User: The target is a bacterial antibiotic biosynthesis monooxygenase.

Target sequence: MIARHWRGWTTPENADAYESLLLTHILPGIEKIEGHCGGYLLRKDEPSEVEFIVLNLFDSLDAVKRFAGPDYSVALFEPEALALLSRVETAASHYEVRRAGSSDPDGK

Starting minibinder: SIKQSMVRIARKYGGQADAIAESSMEEYERYRERLLRDVDEAVEEWEREIEREPDEAEAEQYRTIVPLFVYYVNRLLALIEERLNQ

Reply: All structures and binding outcomes here are computed predictions, not laboratory measurements.

User: What does L to F at binder position 68 do?

Reply: L68 rests against target A75, F77 and T90. The mutant is predicted to bind much more weakly, so the start remains the baseline. No reliable pose emerges; perhaps the ring is too bulky for this site.

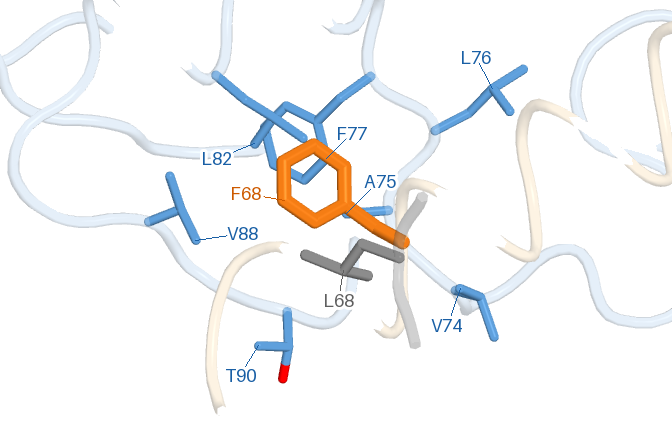
L to F at position 68, overlaid on the earlier pose near target A75, F77 and T90, with the old side chain gray, the new orange and target residues blue. Each close-up shows one of several predicted models, with close polar atoms joined by dashes; the text goes by what most predictions agree on, which may be fewer bonds.

User: What about Y to H at position 71?

Reply: Y71 hydrogen-bonds to the backbone of target A68 and D71 and touches V74 and L76. Predicted binding is much tighter, making this the baseline. Histidine keeps only the V74 and L76 contacts. The smaller ring may fit more comfortably, though the contacts alone don't explain the gain.

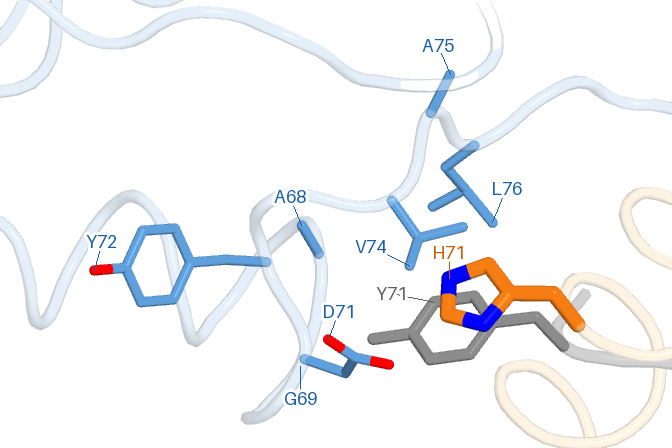
Y to H at position 71, beside target A68, D71, V74 and L76.

User: And F to A at position 69?

Reply: F69 lies against target P79. This mutant is predicted to bind more weakly and is dropped. Alanine only grazes target L82, whose backbone gains a hydrogen bond from binder K3. Losing the ring's packing against proline probably outweighs that bond.

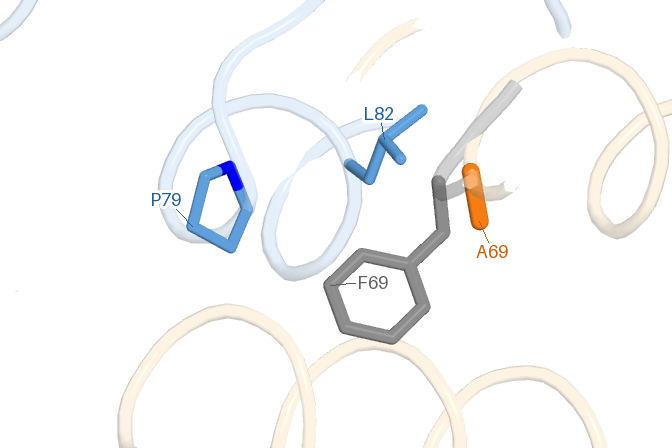
F to A at position 69, near target P79 and L82.

User: How about V to W at position 7 with L to Y at position 68?

Reply: V7 brushes target P79, E80 and A83, while L68 now contacts target F77, L82 and T90. Much weaker binding is predicted, and the baseline stays. The mutant cannot be placed confidently. Either larger side chain could crowd the interface, and tyrosine resembles the earlier phenylalanine at 68.

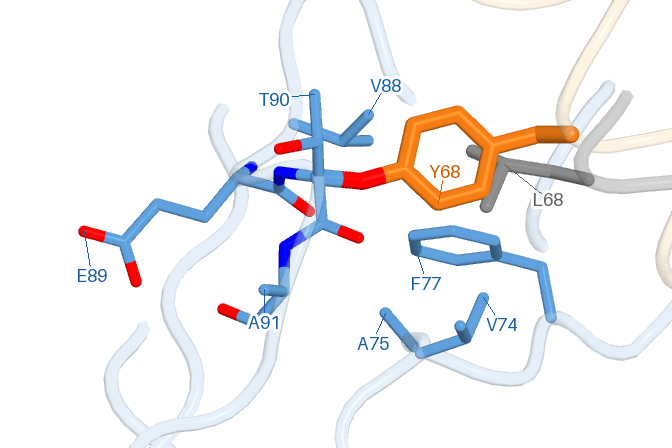
L to Y at position 68, near target F77, V88 and T90.

User: What of R to N at position 11 with Y to W at position 72?

Reply: R11 forms a salt bridge with target E80, and binder Y72 touches target L76, E78 and P79. The pair is predicted to bind more tightly, and both mutations carry forward. N11 makes no stable contact, W72 keeps tyrosine's partners, and binder Q61 gains hydrogen bonds to the backbone of target L85 and S86. The broader ring may pack better, but neither mutation is isolated.

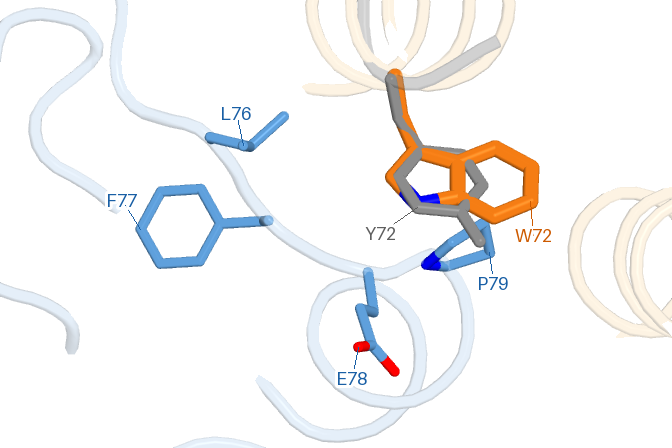
Y to W at position 72, beside target L76, E78 and P79.

User: And A to G at position 10 with Q to Y at position 61?

Reply: A10 sits against target P79, and Q61 makes those backbone bonds. Predicted binding tightens, giving a new baseline. G10 only skims P79, while Y61 hydrogen-bonds to the backbone of target L82 and L85 and lies along L85 through V88. That wider contact may help, though glycine could also contribute.

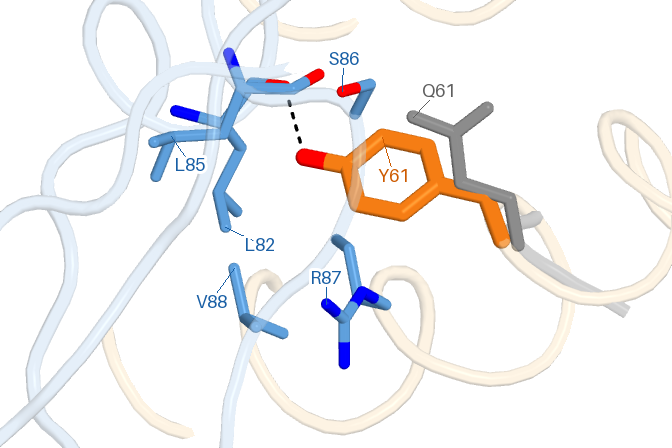
Q to Y at position 61, alongside target L82 and L85 through V88.

User: What happens with K to E at position 3 and V to S at position 7?

Reply: K3 hydrogen-bonds to the backbone of target A83 and L85, and V7 touches target E80. The mutant is predicted to bind more weakly and is set aside. E3 touches A83 without those bonds, S7 makes only glancing contacts, and binder M6 meets target L82. Negative charge near an acidic patch, or the loss of valine's packing, may be responsible.

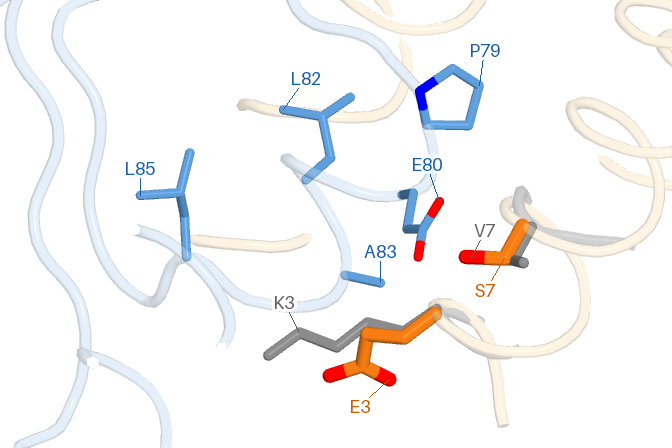
K to E at position 3 and V to S at position 7, near target E80, A83 and L85.

User: And K to G at position 3 with G to K at position 10?

Reply: K3 bonds to target A83 and L85, while G10 scarcely reaches target P79. The prediction is much weaker binding, so neither is kept. There is no trustworthy pose. Glycine might loosen the binder's first helix, or lysine might not fit beside P79.

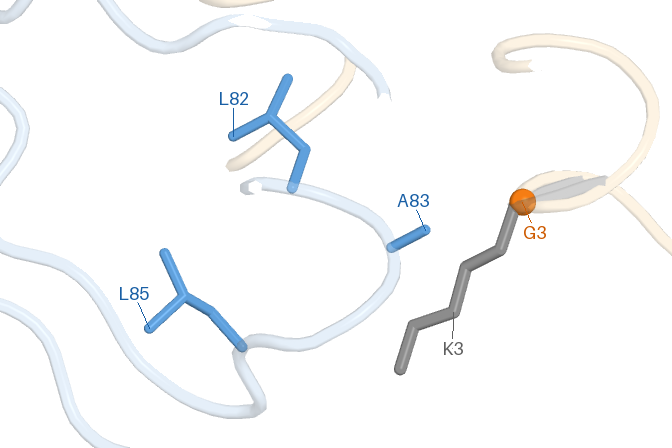
K to G at position 3, overlaid on the earlier pose near target A83 and L85.

User: What does Y to L at position 61 do?

Reply: Y61 spans target L85 through V88 and bonds to the target backbone. Predicted binding is essentially unchanged, and the baseline keeps tyrosine. Leucine touches only target S86, while binder M6 picks up target L82. Tyrosine's extra contacts therefore seem dispensable.

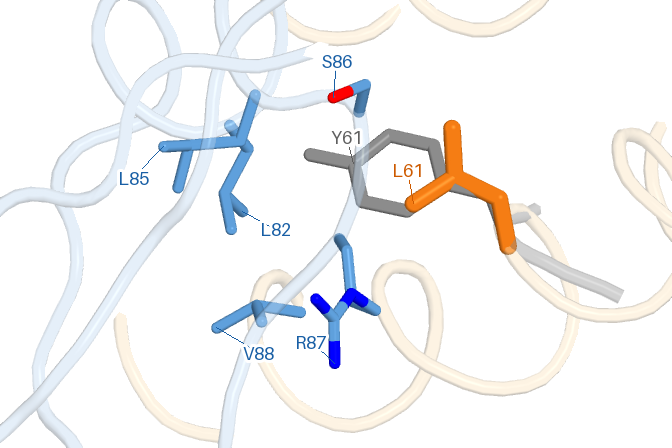
Y to L at position 61, alongside target L85 through V88.

User: How about K to R at position 3?

Reply: K3 hydrogen-bonds to target A83 and L85. The mutant is predicted to bind about as tightly, so lysine stays. Arginine makes the same bonds, as suits another long, positive side chain, and binder M6 again meets target L82.

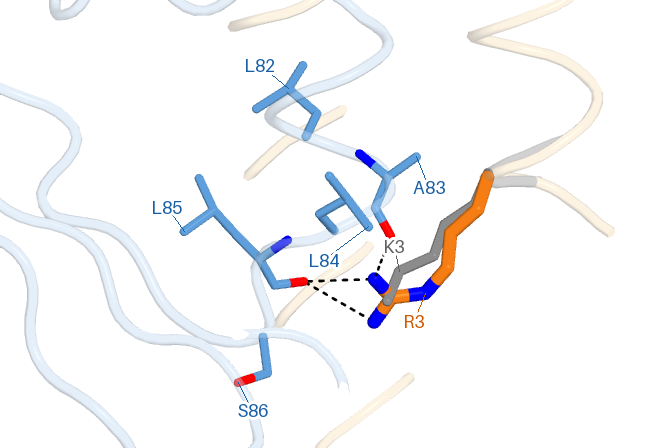
K to R at position 3, beside target A83 and L85.

User: And K to M at position 3 with L to Y at position 68?

Reply: K3 reaches target A83 and L85; L68 sits among target F77, L82 and T90. This pair is predicted to bind much more weakly and is discarded. M3 lacks the hydrogen bonds, and Y68 trades L82 for target V74. Binder Y61 and W72 lose target V88 and E78, respectively. A ring at 68 is again the likely problem, perhaps displacing its helix.

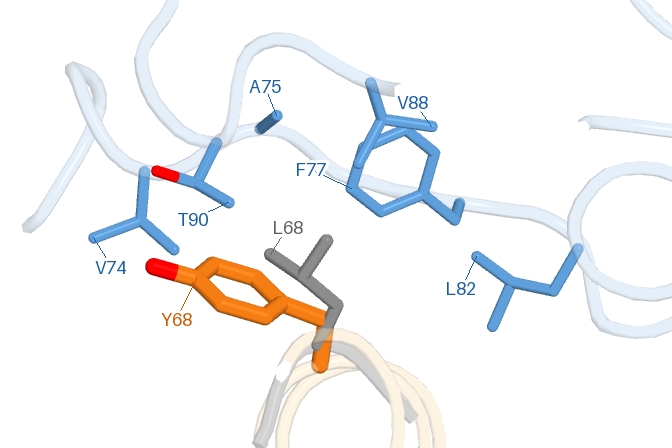
L to Y at position 68, among target V74, F77 and T90.

User: What about I to Y at position 65 with H to Y at position 71?

Reply: I65 touches target L82, and H71 touches target V74. Modelled binding is much weaker, leaving the baseline in place. Y65 adds target V88 and Y71 regains its original contacts, but binder K3 loses its hydrogen bonds and Y61 loses its bond to L82. Undoing the favorable histidine probably hurts, and bulk at 65 may too.

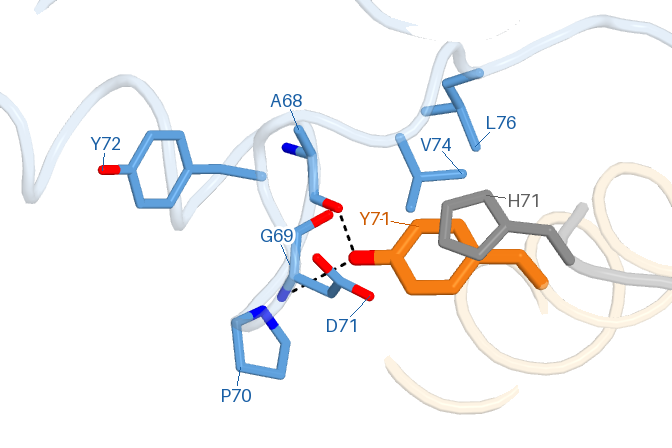
H to Y at position 71, beside target A68, D71, V74 and L76.

User: And G to M at position 10 with Y to D at position 61?

Reply: G10 grazes target P79, and Y61 covers target L85 through V88. The mutant is predicted to bind much more weakly and is not kept. M10 settles against P79, D61 has no lasting contact, and binder K3 loses its bond to target A83. Aspartate's charge may be costly to bury, or methionine may hold the first helix away.

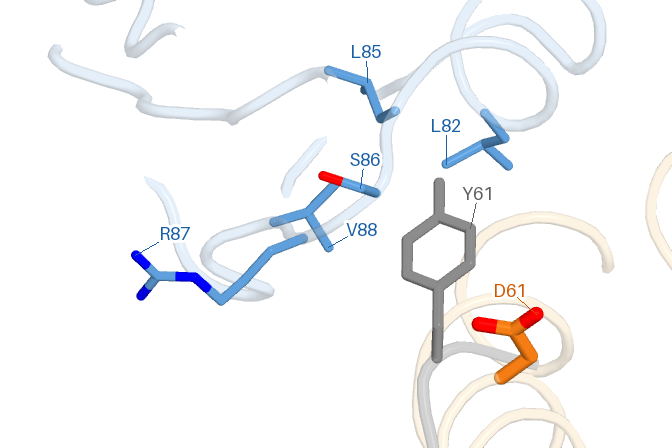
Y to D at position 61, near target L85 through V88.

User: What does K to L at position 3 do alone?

Reply: K3 touches target A83 and bonds to it and L85. Predicted binding holds about level, and lysine remains. Leucine keeps only the A83 packing, and binder L68 loses target L82. Lysine's hydrogen bonds apparently add little.

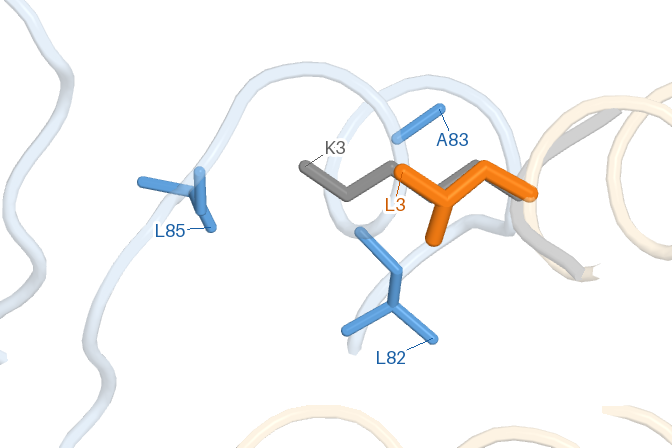
K to L at position 3, near target L82, A83 and L85.

User: How about K to M at position 3 with H to R at position 71?

Reply: K3 contacts target A83 and L85, and H71 leans on target V74. Far weaker binding is expected, so the baseline stands. M3 retains A83. R71 adds backbone hydrogen bonds but approaches the like-charged target R4, while binder Y61 and L68 lose some packing. Since position 3 tolerates leucine, arginine's charge or length is the likelier cause.

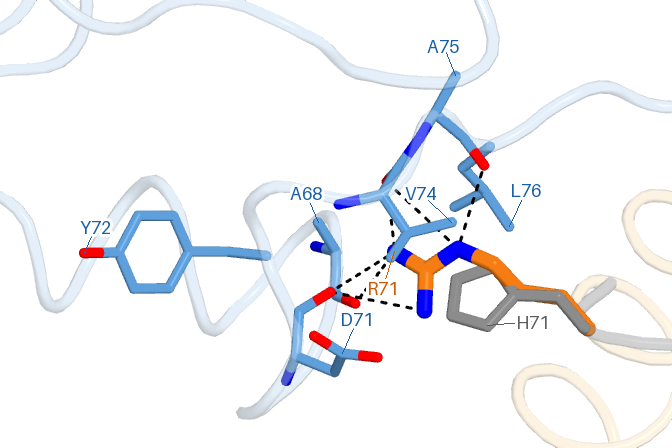
H to R at position 71, beside target A68, D71, V74 and A75.

User: And R to V at position 75?

Reply: R75 hydrogen-bonds to the backbone of target K65, R66 and F67 and touches A68, G69 and L76. The mutant is predicted to bind about equally well, and arginine stays. Valine keeps only A68 and L76; binder K3 loses its hydrogen bonds and Y61 loses target V88. Nonpolar packing may suffice at 75.

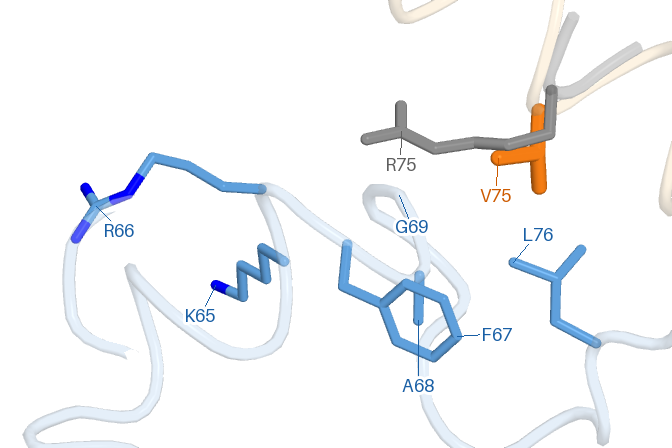
R to V at position 75, near target K65 through G69 and L76.

User: What about K to L at position 3 with W to V at position 72?

Reply: K3 bonds to target A83 and L85, and W72 stretches across target L76 through P79. Predicted binding weakens greatly, and the pair is dropped. No dependable pose results. Because leucine at 3 is neutral alone, valine is probably responsible, being too small to cover that loop.

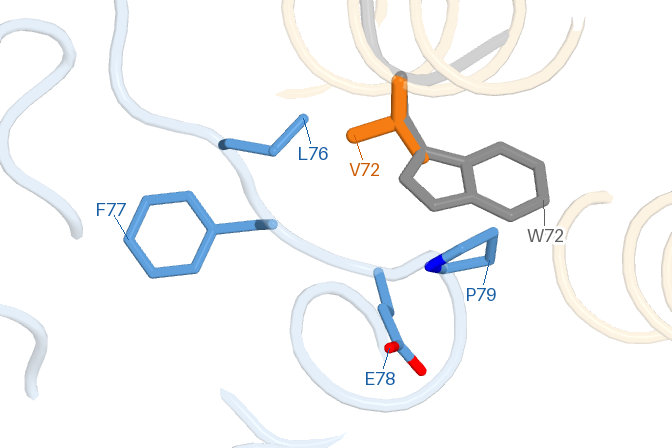
W to V at position 72, overlaid on the earlier pose near target L76 through P79.

User: Which design is best overall, and what does this target want?

Reply: The best combines A to G at position 10, R to N at position 11, Q to Y at position 61, Y to H at position 71 and Y to W at position 72. It is predicted to bind much more tightly than the start.

Its sequence: SIKQSMVRIGNKYGGQADAIAESSMEEYERYRERLLRDVDEAVEEWEREIEREPDEAEAEYYRTIVPLFVHWVNRLLALIEERLNQ

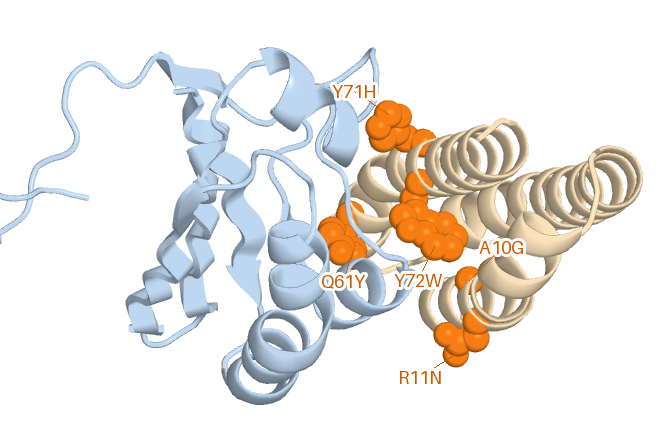
The final complex, with the target pale blue, the binder pale orange and side chains differing from the start as orange spheres.

The predictions favor a binder whose third helix fits closely against target V74 through L82. They prefer leucine at 68 against target F77, phenylalanine at 69 against target P79, histidine at 71 beside target V74, and a large aromatic at 72 across target L76 through P79.

Other binder positions are more forgiving: 3 accepts lysine, arginine or leucine, 61 tyrosine or leucine, and 75 arginine or valine. Fit thus appears to matter more than added backbone hydrogen bonds.

The predictions argue against aromatic rings at 68, tyrosine or arginine at 71, and small side chains at 69 or 72. Acidic residues at 3 or 61 and long side chains at 10 also look unfavorable, though that evidence comes only from paired mutations.